# Interface Mutations in a Minibinder Against a DUF2141 Protein

The target is a DUF2141 domain-containing protein from Oscillatoriales.

Target sequence: MKTPGKIFLAIASIFSSLTLIQTVRAVPASQLNLEIEGITNPRGNICFTIFSRSDGFPRDGTKALKAECSPIENLPVTLSIDGLNAGNYAVAVFHDENADGQLNTNAVGIPQEGFGFSNNPPILTGAPKFSEATFFVAGQTTTVRITMKYLLRI

Starting binder sequence: SLYKEGKATLLEEKEKLEQVPDDDENENIDILADQLYSFTMKKIDAGLFEDEEEKQEIRELAMEFLDKYERRQAVKAAHQ

All structures and effects on binding described here are computed predictions, not measurements.

## Step 1: I31D

When I31D is modeled, the complex with the target is greatly destabilized. In the starting design, which serves as the parent sequence, Ile31 on binder helix 2 rests against target Ile123, Lys149 and Leu151. With aspartate, no reliable binding arrangement emerges. Burying a carboxylate in this largely nonpolar patch probably costs more than the nearby lysine can repay, and Ile31 stays.

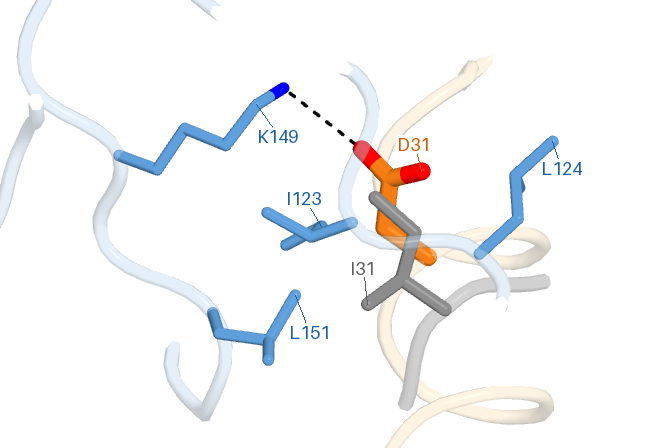
I31D, with the old side chain in gray, the new one in orange, and target Ile123, Leu124, Lys149 and Leu151 in blue. Only one of the repeated predictions is pictured each time, with dashes for its possible hydrogen bonds; only those that persist from model to model count as bonds in the text.

## Step 2: F39L

Assuming the binder acquires F39L, the complex is expected to be about as stable as before. Phe39, on binder helix 2, covers target Val108, Gly109, Ile110 and Thr125. Leucine reaches only Val108, and binder Leu32 loses contact with target Ile110. A smaller hydrophobic residue appears sufficient, but it offers no advantage and is not adopted.

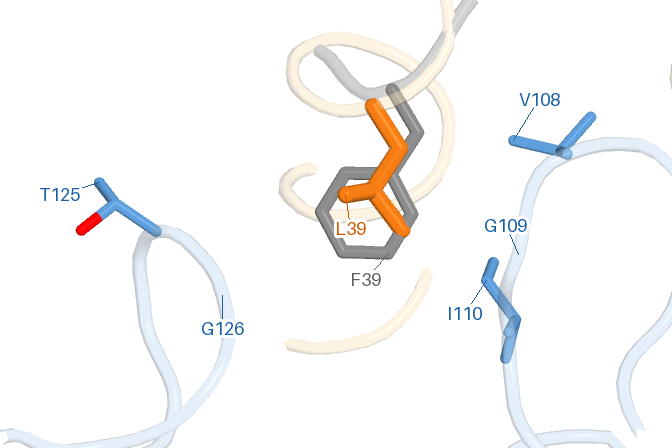
F39L beside target Val108, Gly109, Ile110 and Thr125.

## Step 3: F39N

With F39N in place, predicted binding falls sharply. The ring that lay across target Val108, Gly109 and Ile110 gives way to a short polar amide, and the binder can no longer be placed with confidence. Since leucine is tolerated, the likely cause is lost hydrophobicity more than lost aromaticity. The parent sequence keeps Phe39.

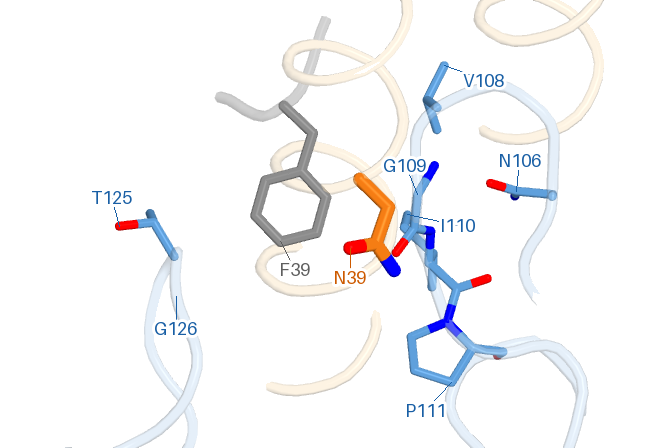
F39N overlaid on the parent pose, near target Val108, Gly109, Ile110 and Thr125.

## Step 4: S38D

For S38D, computed binding to the target is much lower. Ser38 on binder helix 2 sits against target Thr125, whereas the aspartate variant has no well-defined bound position. This close approach to the loop may leave too little room or water for a larger, charged group. Serine is retained.

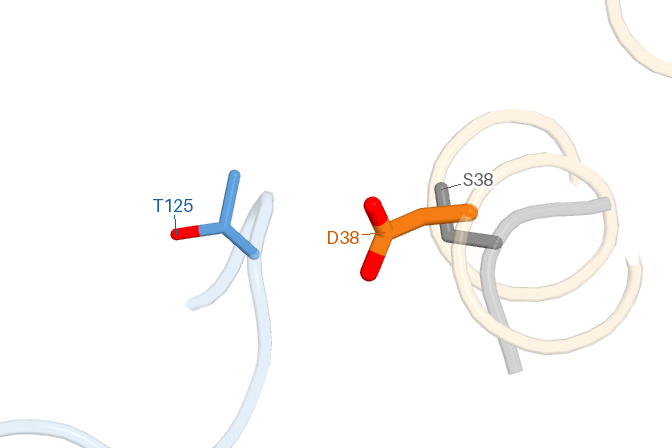
S38D next to target Thr125.

## Step 5: F39M

When F39M is modeled, the stability of the complex is essentially unaffected. Of the target residues that binder Phe39 touches, methionine keeps only Gly109. As with leucine, nonpolar character seems to matter more than the extent of contact. The parent sequence is unchanged.

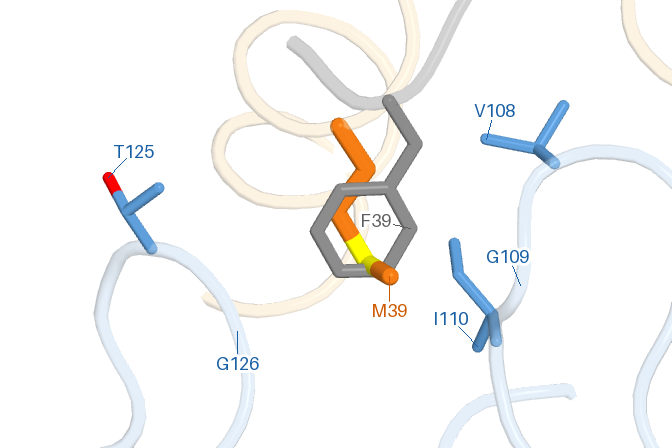
F39M with target Val108, Gly109, Ile110 and Thr125.

## Step 6: T9K

Should the binder acquire T9K, the complex is predicted to be far less stable. Thr9 on binder helix 1 leans on target Asn106, but lysine finds no lasting partner. Binder Lys16 also loses its hydrogen bond to the target Leu152 backbone, and binder Leu32 parts from target Ile110.

Binder Ile31 gains contact with target Leu124, and binder Gln35 a hydrogen bond to the target Ile123 backbone, but these do not compensate. A long, charged side chain may fit poorly enough to shift the interface, and the mutation is dropped.

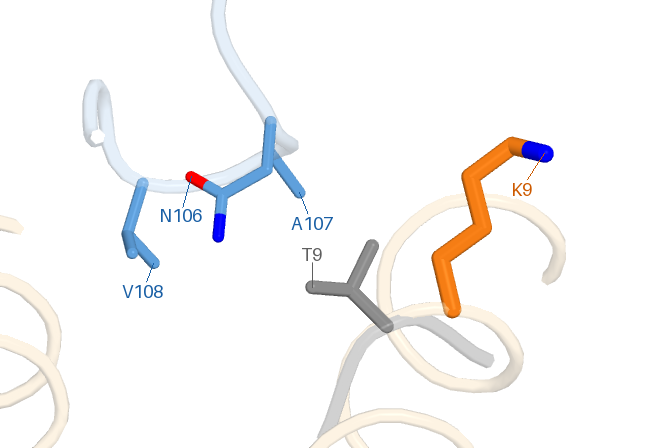
T9K facing target Asn106, Ala107 and Val108.

## Step 7: I31F

With I31F in place, modeled binding drops steeply. The fit of binder Ile31 among target Ile123, Lys149 and Leu151 is replaced by an uncertain pose. Taken with I31D, this suggests that the site selects for shape as well as hydrophobicity, with a rigid ring being too bulky. Isoleucine remains.

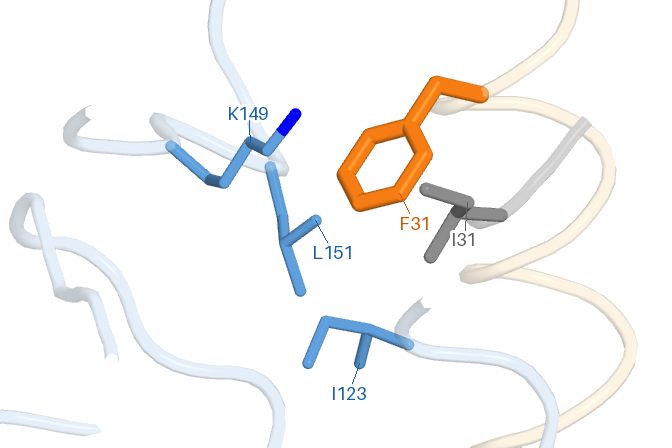
I31F among target Ile123, Lys149 and Leu151.

## Step 8: T9V

For T9V, predicted binding to the target is higher. Valine preserves the contact that binder Thr9 makes with target Asn106 and adds one with target Val108. Exchanging a hydroxyl for a methyl keeps the compact, branched shape that lysine lacks, while presumably offering Val108 a better nonpolar partner. T9V enters the parent sequence.

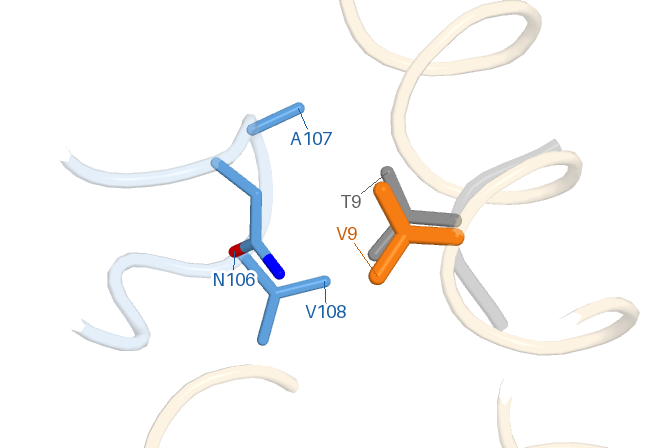
T9V alongside target Asn106, Ala107 and Val108.

## Step 9: L36F

When L36F is modeled on the new parent sequence, the complex is strongly destabilized. Leu36 on binder helix 2 meets target Ile110, but phenylalanine yields no dependable bound structure. Both residues are hydrophobic, so crowding by the ring is the more plausible explanation. Leu36 is kept.

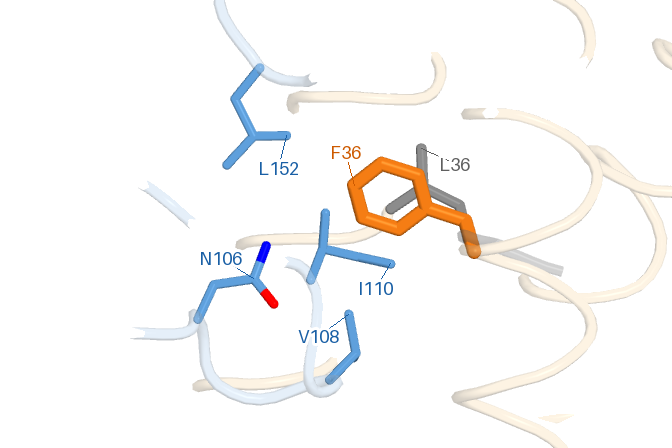
L36F near target Asn106, Val108, Ile110 and Leu152.

## Step 10: G6V

Assuming the binder acquires G6V, the complex is expected to remain about equally stable. Gly6 on binder helix 1 only grazes target Ala107 and Val108. Valine settles against Ala107, and binder Lys43 gains a hydrogen bond to that residue's backbone. The contacts do not explain the lack of benefit, and G6V is not carried forward.

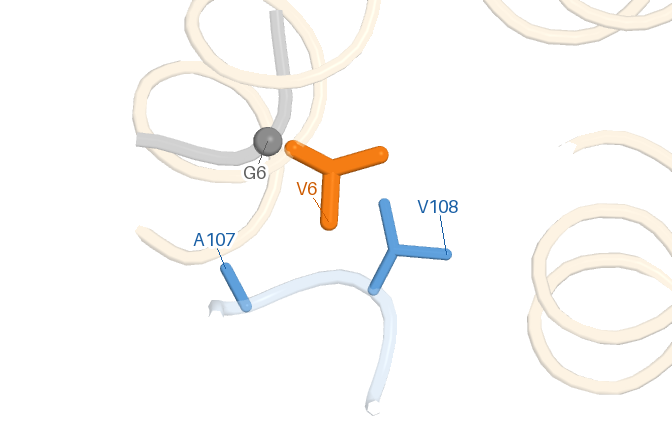
G6V beside target Ala107 and Val108.

## Step 11: Q35R

With Q35R in place, computed binding falls substantially. Gln35 on binder helix 2 lies against target Ile110 and hydrogen-bonds to the backbone of target Leu124. The arginine variant cannot be positioned reliably, perhaps because its longer, charged side chain cannot reproduce the geometry of the amide. Glutamine stays.

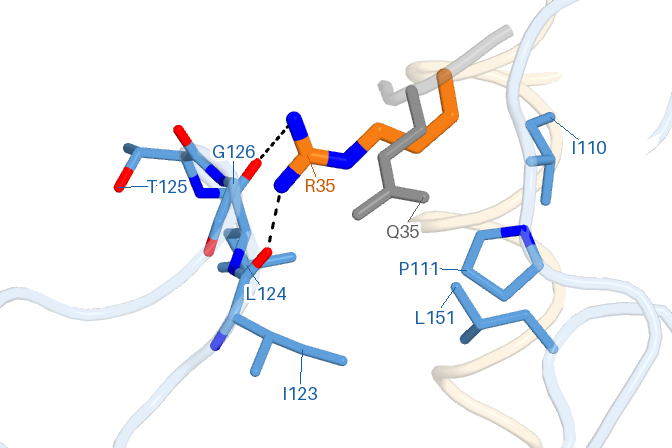
Q35R amid target Ile110, Ile123, Leu124 and Thr125.

## Step 12: E5D

For E5D, predicted binding is far lower. Glu5 on binder helix 1 has only a marginal contact with target Ala107, yet shortening it leaves the binding mode unresolved. The contacts do not account for this, although aspartate's weaker tendency to form helices may contribute. The mutation is set aside.

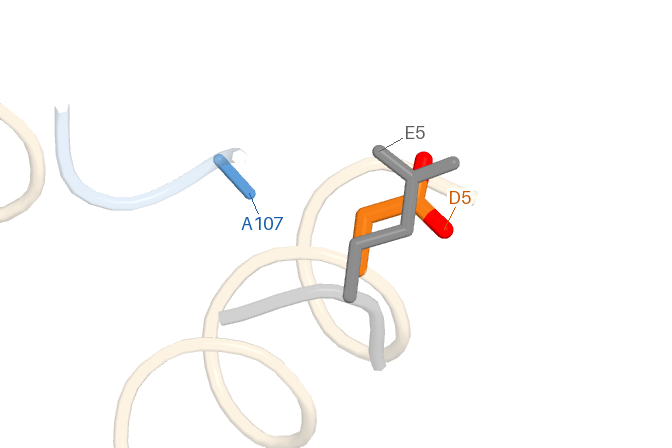
E5D superimposed on the parent pose, with target Ala107.

## Step 13: D34Y

When D34Y is modeled, the complex is stabilized. Asp34 on binder helix 2 scarcely reaches target Thr125, whereas tyrosine lies against target Leu124. Tyr69 on binder helix 3 now engages Leu124 too, while binder Gln35 and Phe39 give up contacts with target Ile110 and Thr125, respectively.

The benefit plausibly comes from replacing a little-used charge with aromatic surface that helps cover the target leucine. D34Y joins T9V in the parent sequence.

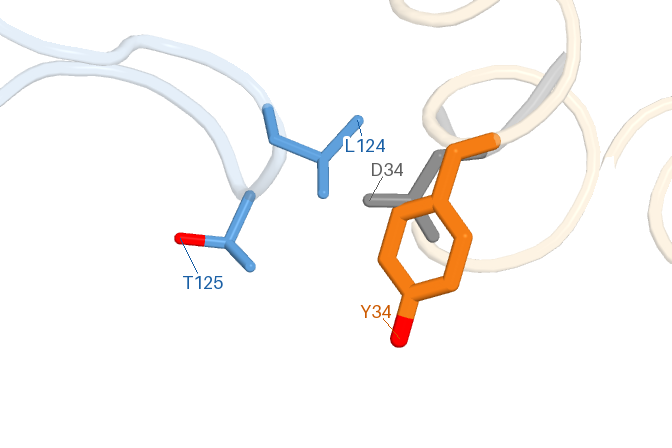
D34Y next to target Leu124 and Thr125.

## Step 14: K42H

If the binder acquires K42H, the complex is predicted to be about as stable as before. Lys42 on binder helix 2 merely brushes target Thr125, and histidine makes no persistent contact with the target. The position appears peripheral, and lysine is left in place.

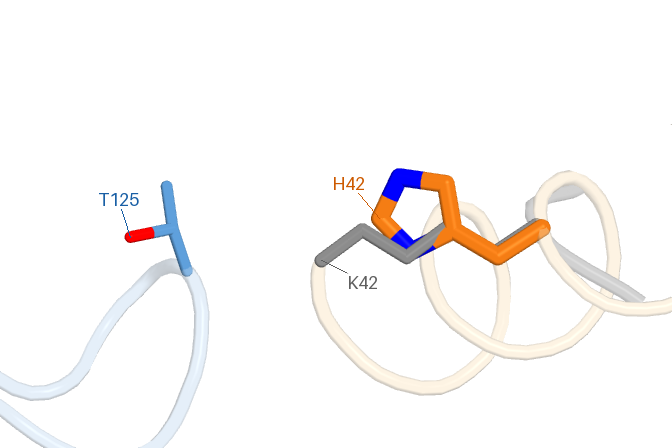
K42H near target Thr125.

## Step 15: Q35Y

With Q35Y in place, modeled binding falls a long way. In the current parent sequence, Gln35 hydrogen-bonds to the backbone of target Ile123, and tyrosine trades this bond for contact with target Ile110. Binder Lys16 gains contact with target Ile154, but binder Asn28 loses its hydrogen bond to target Lys149, and binder Ile31 and Leu32 separate from target Leu124 and Ile110, respectively.

As with arginine, a larger residue seems unable to substitute for an amide that fits the loop backbone. Gln35 is retained.

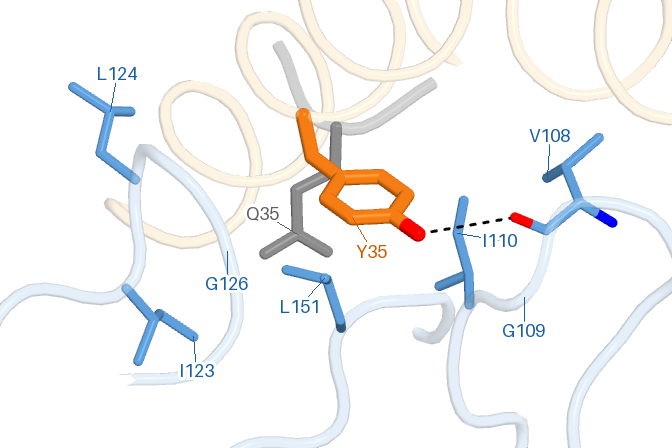
Q35Y among target Ile110, Ile123, Leu124 and Leu151.

## Step 16: F39Y

For F39Y, computed binding is roughly steady. Both rings at binder position 39 cover target Val108, Gly109, Ile110 and Gly126. The added hydroxyl apparently neither disturbs nor improves this packing, so the parent sequence keeps phenylalanine.

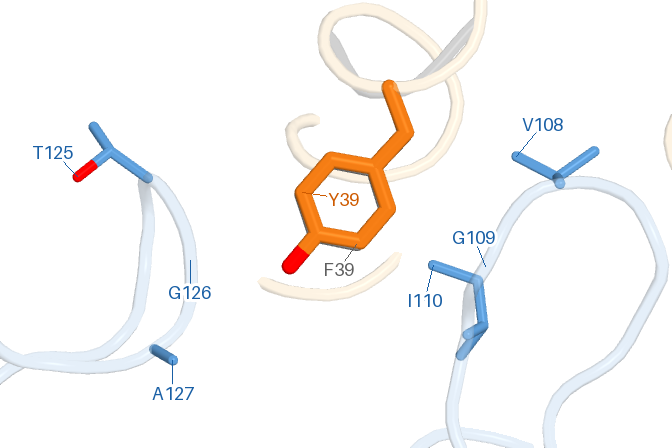
F39Y with target Val108, Gly109, Ile110 and Gly126.

## Step 17: N28T

When N28T is modeled, the stability of the complex is largely unaffected. Asn28 on binder helix 2 touches target Leu151 and hydrogen-bonds to target Lys149. Threonine keeps only the Leu151 contact, and binder Leu32 moves off target Ile110. The hydrogen bond seems to contribute little, possibly because water can satisfy the lysine equally well. N28T is not adopted.

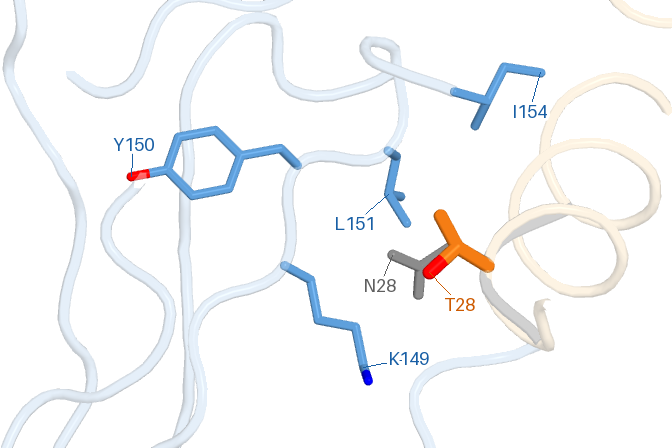
N28T beside target Lys149, Tyr150, Leu151 and Ile154.

## Step 18: L36I

Assuming the binder acquires L36I, the complex is expected to keep about the same stability. Isoleucine contacts target Ile110 just as binder Leu36 does. Set against L36F, this suggests that the site tolerates different branching provided the size is conserved. The parent sequence stands.

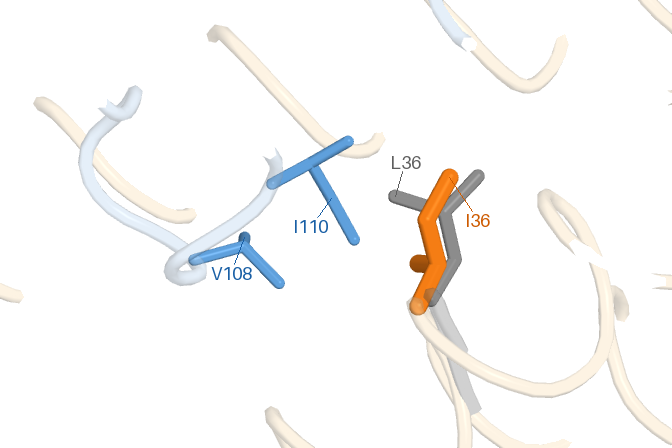
L36I facing target Val108 and Ile110.

## Step 19: L10G

With L10G in place, predicted binding drops sharply. Leu10 on binder helix 1 presses against target Val108, and without its side chain no trustworthy pose is obtained. Glycine removes nonpolar surface and may also loosen the helix, effects that this mutation cannot separate. Leucine stays.

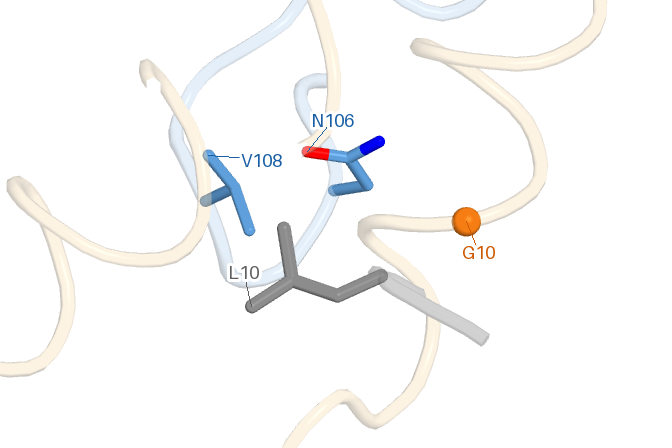
L10G laid onto the parent pose, with target Asn106 and Val108.

## The final design and the preferences of the target

The best design of the series is T9V+D34Y. It is predicted to bind far better than the starting design, and its interface is modeled with confidence.

Final binder sequence: SLYKEGKAVLLEEKEKLEQVPDDDENENIDILAYQLYSFTMKKIDAGLFEDEEEKQEIRELAMEFLDKYERRQAVKAAHQ

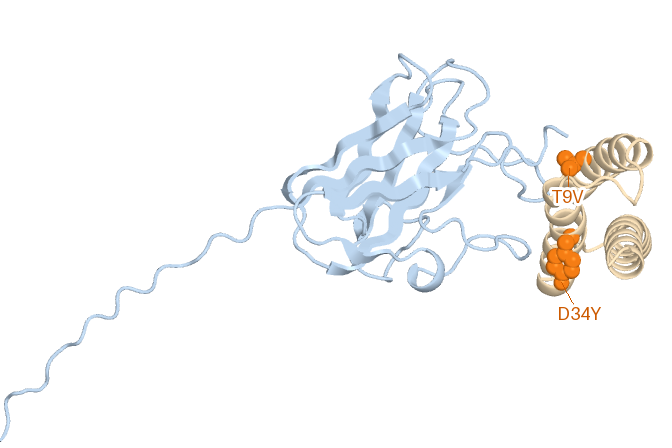
The whole final complex, with the target in pale blue, the binder in pale orange and the T9V+D34Y side chains as orange spheres.

The predictions favor a binder whose helices present closely fitted, mostly nonpolar side chains to the target's loops. On binder helix 1, a compact valine at position 9 and leucine at 10 hold target Val108. On helix 2, isoleucine at 31 fits against target Ile123 and Leu151, leucine or isoleucine at 36 meets target Ile110, and tyrosine at 34 covers target Leu124 together with binder Tyr69. Position 39 is more permissive, accepting phenylalanine, tyrosine, leucine or methionine.

Among the binder's polar residues, the predictions favor glutamine at 35, which hydrogen-bonds to the target backbone, and a small serine at 38, while positions 6, 28 and 42 tolerate the mutations tried. Binder Glu13, Lys16, Leu17, Leu32 and Lys43 also line the interface, but their preferences are untested.

The predictions argue against a charge at binder positions 9, 31, 35 or 38, a bulky ring at 31, 35 or 36, and a short polar residue at 39. They also disfavor aspartate at 5 and glycine at 10, both poor helix formers. Added contact is not always rewarded, and the predicted gains come where new nonpolar surface meets target Val108 and Leu124.